Interviewer: The binder covers a surface of helices, strands and loops on a bacterial macro domain-containing protein. The target sequence is: MGENEIFVFGSNVNGYHGGGAARFAMNNFGAVWGNGEGLQGSSYAIPTMEGLDNMQNAVKRFYLFARAHENYKFYVTPIACGIAGYKPEEIAPMFLEIAHLDNVFLPLSFWKVLTDKMLQL

The starting 88-residue minibinder is: MSEELKKALEKAEKKLRKLAKKYGKKKNKRFPGPDDIDYPHEIARFIFFVFKDFLKDFRKEHGPKLSEEEKEEVREKAEEMFDEYLDR

What holds them together?

Designer: A binder loop crosses target Y75 and F105 to S109, while helices 2 and 3 cover the target helix bearing W111, T115, M118 and L119. All structures and binding effects here come from computation, not measurement.

Interviewer: Take binder substitutions R45W and R75N. The arginines form salt bridges with target D102 and D116, respectively. Is this candidate predicted to bind less well than its parent, the best design so far?

Designer: Yes, far less well. No reliable pose emerges; removing both charge pairs may be responsible.

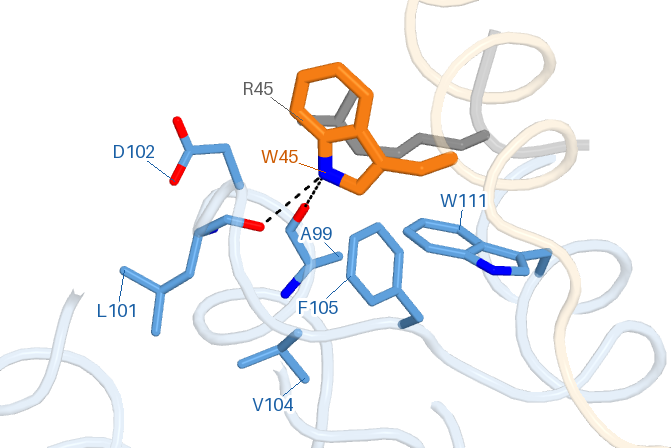
R45W with target D102 and W111; close-ups show old side chains gray, new ones orange and target residues blue. Each close-up shows one of several predicted models, with close polar atoms joined by dashes; the description keeps to bonds found in a majority of the models.

Interviewer: D38I comes with R75Q. Loop residue D38 hydrogen-bonds to target L108 and S109. Does predicted binding go down?

Designer: Yes, it drops. I38 keeps only a backbone bond to target L108, and Q75 trades its salt bridge for contact with target L119. Either polar loss could matter.

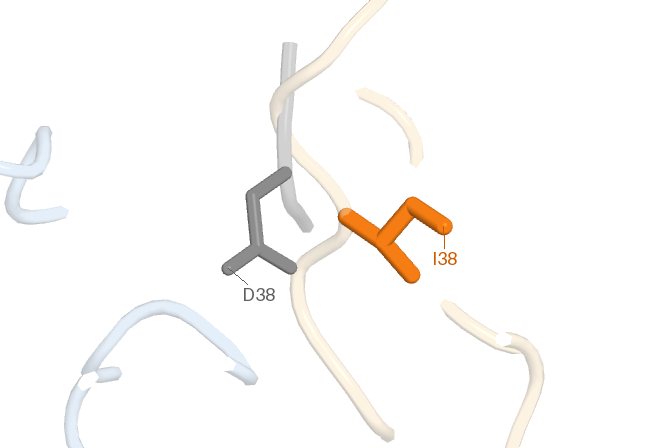
D38I, with the old binder overlaid on the new pose and no target residue near enough to draw.

Interviewer: Are R45K and F51M, in helix 2, likely to strengthen binding? R45 also rests on target W111, while F51 grazes target M118.

Designer: Yes, likely, and this becomes the parent. K45 stays on target W111 and bonds to the target's L101 backbone; M51 remains marginal. The D102 salt bridge appears dispensable.

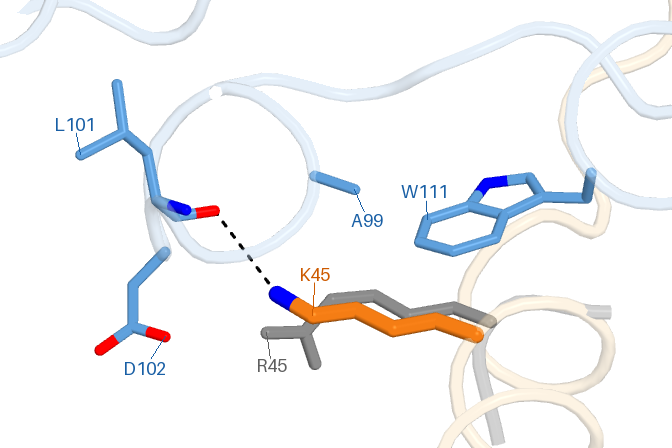
R45K with target L101, D102 and W111.

Interviewer: Next are F31Y and P32Y in the loop. F31 lies against target M1, F7, F29 and Y75; P32 brushes target F24. Would this candidate outcompete the parent?

Designer: No, plausibly it would lose. Y31 leaves target F7 and F29, perhaps because its hydroxyl suits that oily patch poorly. Y32 adds little contact.

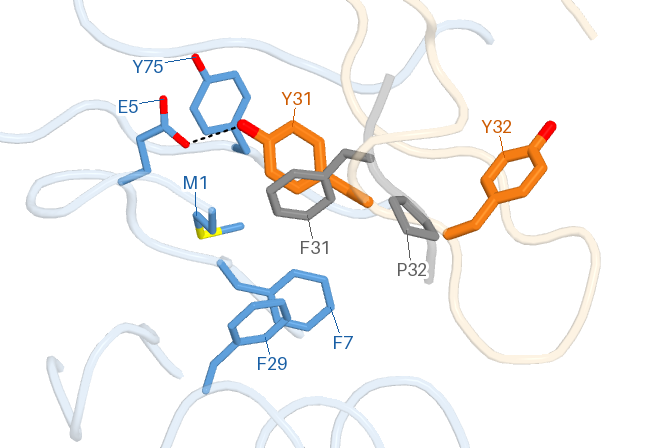
F31Y and P32Y with target M1, F7, F29 and Y75.

Interviewer: Consider H41N and V74A. Loop residue H41 touches target Y75 and F105; V74, in helix 3, meets target L119. Is weaker binding predicted?

Designer: No, stronger, so both carry forward. N41 touches target L108 and bonds backbone to backbone with target L106, while A74 hardly reaches the target. Smaller side chains may let the binder seat better.

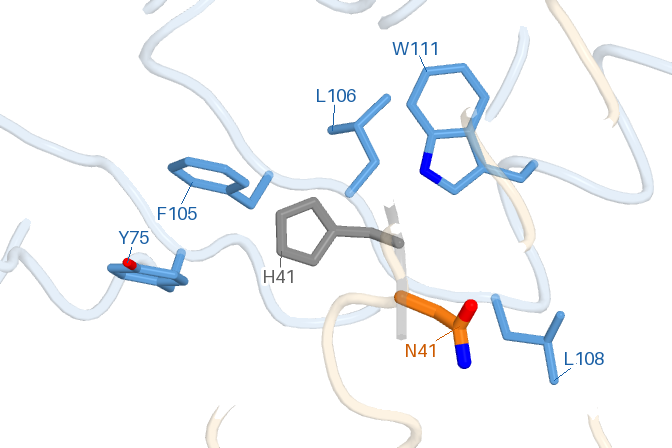
H41N with target F105, L106 and L108.

Interviewer: E42 in helix 2 rests on target F105, and F82 in helix 3 on target L108, K112 and T115. With E42D and F82I, does modelled binding fall?

Designer: Yes, steeply. D42 barely reaches target F105, and I82 retains only target T115. Isoleucine may be too small to replace the ring.

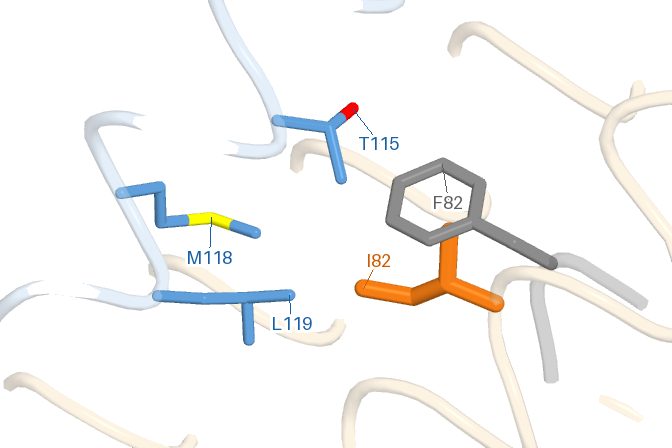
F82I with target T115, M118 and L119, the old binder overlaid on the new pose.

Interviewer: F48 in helix 2 spans target W111, L114, T115 and M118; L86, near the binder's end, touches target L108. Are F48L and L86R likely to help?

Designer: No, they probably weaken binding greatly, and the pose becomes uncertain. Shrinking a central hydrophobic residue and putting charge beside a leucine could both hurt.

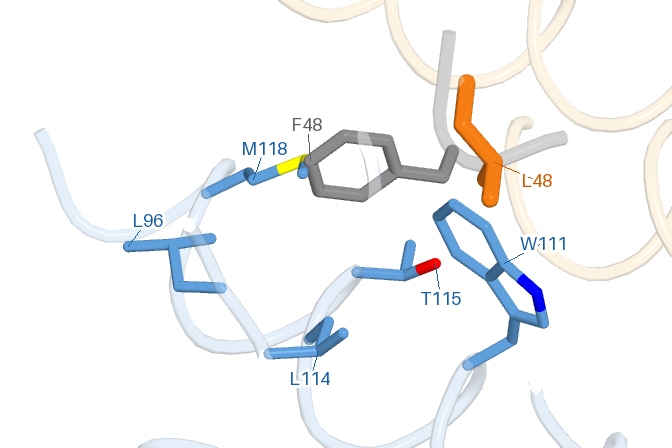
F48L with target W111, L114, T115 and M118.

Interviewer: F49 in helix 2 contacts target H100 and W111, and A74 skims target L119. Would F49W with A74V beat the parent?

Designer: No, it is predicted to lose badly. W49 bonds to the target's A99 backbone but leaves target W111, and V74 regains target L119. The added bulk may shift both helices.

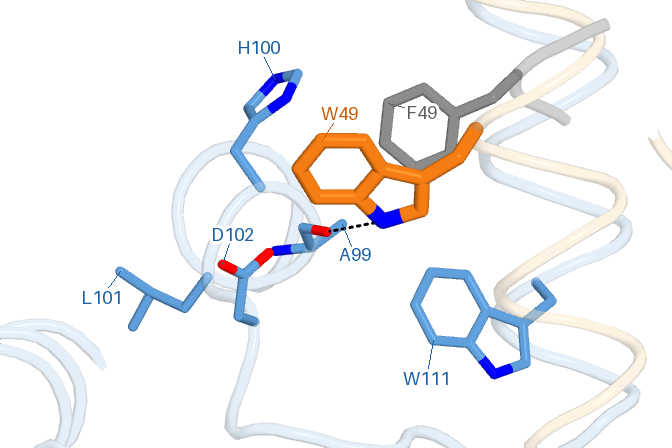
F49W with target A99, H100 and W111.

Interviewer: Y39W alters a loop residue grazing target P107 and L108, and F48M replaces the ring on target W111. Is binding expected to suffer?

Designer: Yes, severely, with no dependable pose. Both candidates lacking F48 behave this way, suggesting its ring matters, though neither isolates it.

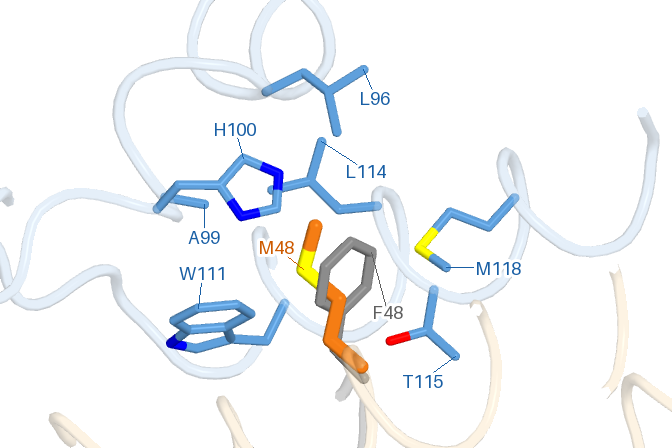
F48M with target W111, L114, T115 and M118.

Interviewer: With R30W and A74L, does predicted binding decline? Loop residue R30 has no stable contact, and A74 just reaches target L119.

Designer: Yes, sharply. W30 meets target M1, F7 and F29, and L74 meets target L119, but binder F31 loses target Y75 and binder N41 its backbone bond. The new contacts may displace better ones.

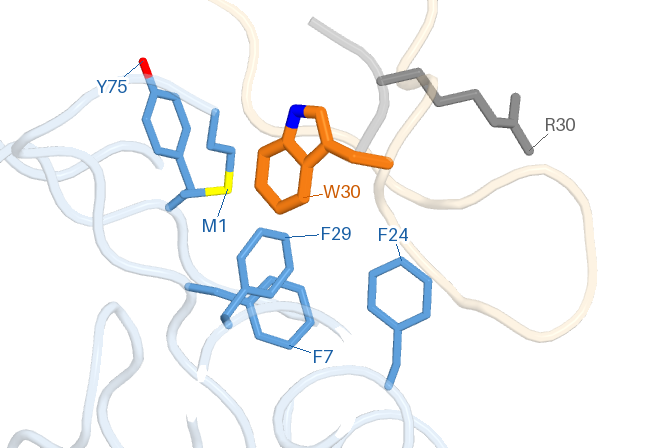
R30W with target M1, F7 and F29, the old binder overlaid on the new pose.

Interviewer: F31 now rests on target M1 and Y75, while A78 in helix 3 skims target T115 and L119. Should F31R with A78L strengthen binding?

Designer: No, it probably becomes much weaker, and no convincing pose forms. Arginine may suit the hydrophobic patch poorly, or leucine may crowd the helices.

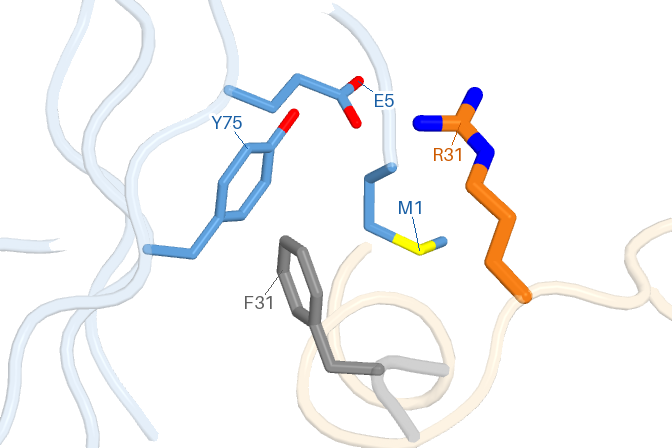
F31R with target M1, E5 and Y75, the candidate overlaid on the parent's pose.

Interviewer: E72K and E73D change helix 3 residues with no steady target contact. Would that outcompete the parent?

Designer: Yes, plausibly, and both are kept. Neither new residue engages the target, though binder M51 gains target T115. The contacts offer no clear explanation.

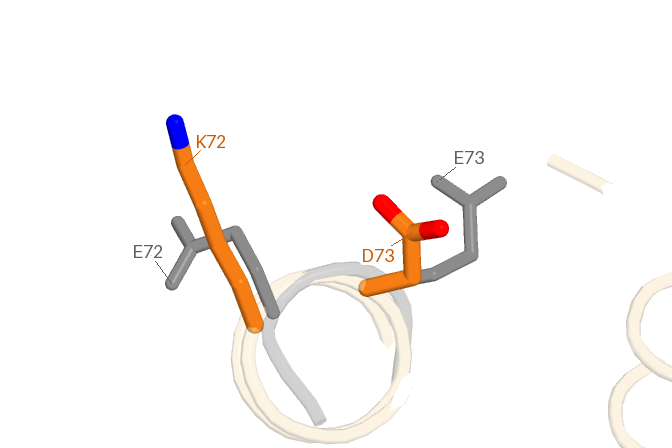
E72K and E73D, with no target residue near enough to draw.

Interviewer: N28G alters a loop residue without lasting contacts, and E42D shortens the side chain on target F105. Is predicted binding weaker?

Designer: No, about the same, so the parent stays. Neither new residue holds the target. This tolerance points toward F82I as the cause of the earlier drop.

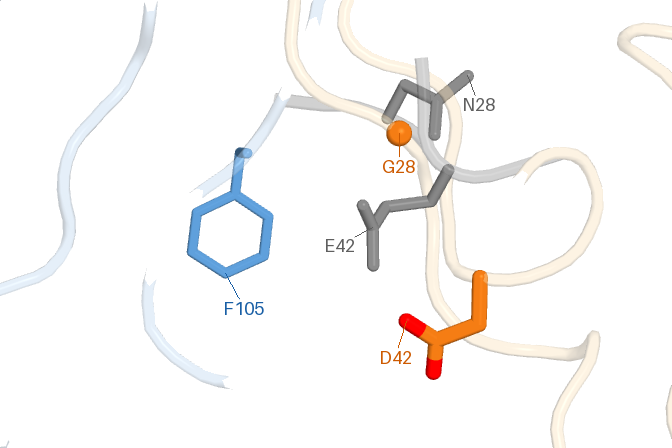
E42D and N28G with target F105.

Interviewer: Loop residue K27 has no regular contact, while L55 in helix 2 covers target M118 and L119. After K27N and L55K, does modelled binding go down?

Designer: No, it stays level, and neither is kept. K55 bonds to the backbone of target M118 and L121, perhaps offsetting the lost packing.

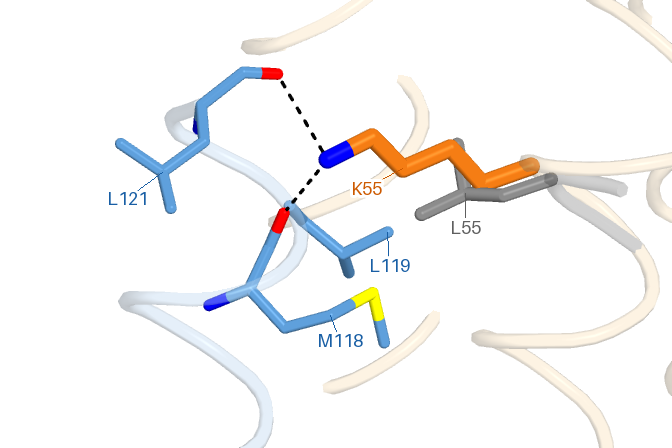
L55K with target M118, L119 and L121.

Interviewer: Are F54L and F82Y likely to improve binding? F54 in helix 2 brushes target L119, and F82 covers target L108, K112 and T115.

Designer: No, a large loss is predicted. L54 makes no steady contact. Y82 hydrogen-bonds to target T115 and gains target W111 but leaves target L108, so its hydroxyl may pull the ring out of place.

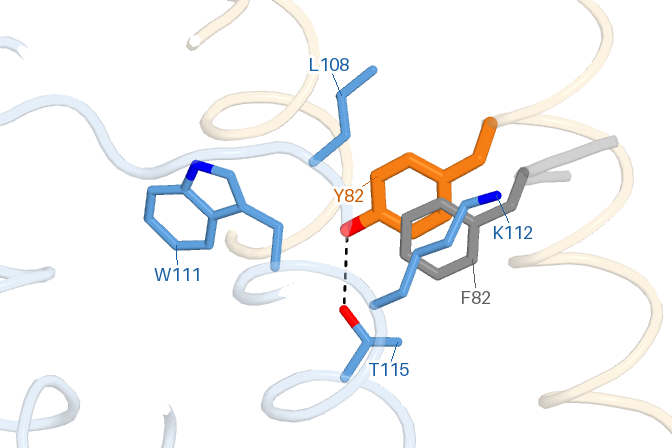
F82Y with target L108, W111, K112 and T115.

Interviewer: S2T, at a position without target contacts, accompanies L55K at the leucine on target M118 and L119. Would this beat the parent?

Designer: Plausibly not; they look evenly matched, and the parent stands. T2 stays uninvolved, and K55 makes the same backbone bonds.

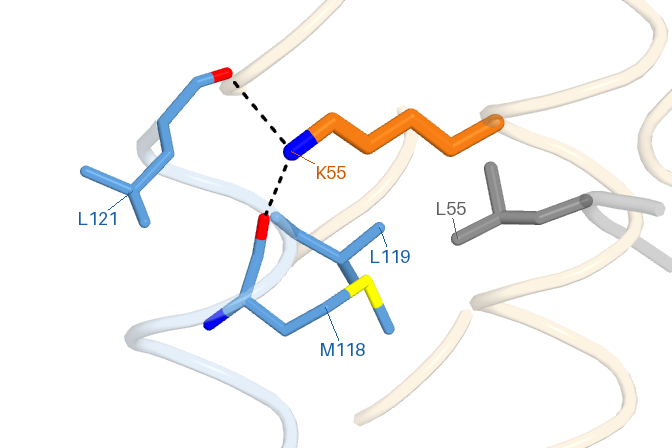
L55K beside target M118, L119 and L121.

Interviewer: And L55K with K11E, at a noncontacting helix 1 position? Is that predicted to bind less well?

Designer: No, about as well, leaving the parent unchanged. E11 stays clear, while K55 touches target M118 and bonds to its backbone. This edge position seems to accept either chemistry.

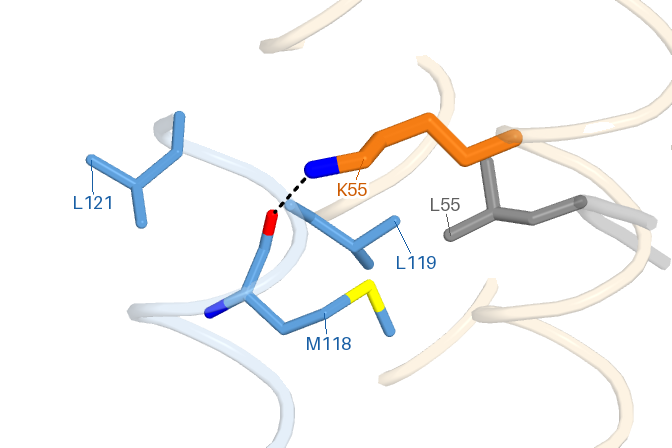
L55K near target M118, L119 and L121.

Interviewer: D38 touches target P78 and P107 and bonds to target L108 and S109; R59 in helix 2 grazes target L121. With D38Q and R59W, does expected binding drop?

Designer: Yes, greatly. W59 settles on target L121, but Q38 loses the bonds to target S109, as isoleucine does. Aspartate's short, charged side chain probably suits the exposed backbone amides where that target helix begins.

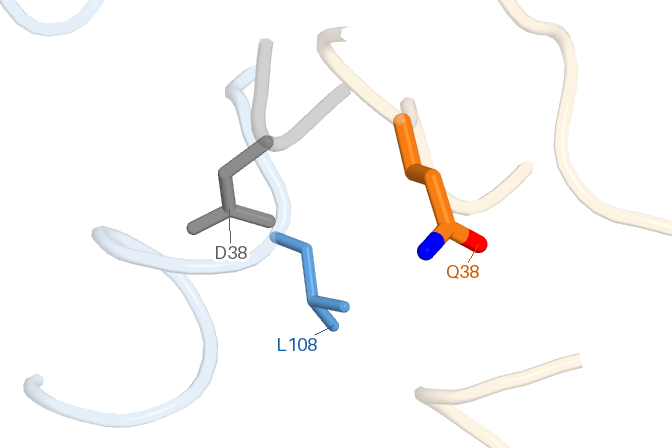
D38Q with target L108, the old binder overlaid on the new pose.

Interviewer: Which design comes out best?

Designer: The one carrying H41N, R45K, F51M, E72K, E73D and V74A, with a confidently modelled interface and far better predicted binding than the start. Its sequence is: MSEELKKALEKAEKKLRKLAKKYGKKKNKRFPGPDDIDYPNEIAKFIFFVMKDFLKDFRKEHGPKLSEEEKKDAREKAEEMFDEYLDR

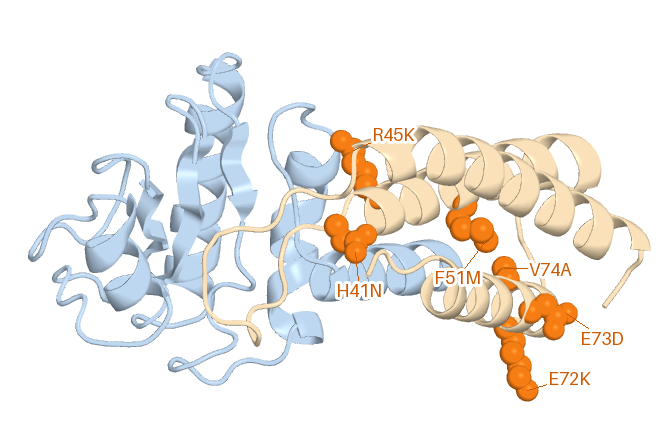
The final complex, target pale blue and binder pale orange, with side chains that differ from the start as orange spheres.

Interviewer: What does this target want from a binder?

Designer: The predictions favor phenylalanines at binder positions 48, 49 and 82 around the target helix bearing W111, and at 31 against target M1, F7 and Y75. They favor binder D38 bonding to target S109, N41 along the target's L106 backbone, K45 on target W111 and R75 paired with target D116. Methionine suits binder position 51 and alanine 74, while 55 accepts leucine or lysine.

Because substitutions come in pairs, individual roles remain inferences. Still, the predictions argue against replacing those phenylalanines, even with other aromatics, giving up D38, or adding bulk at binder positions 74 and 78.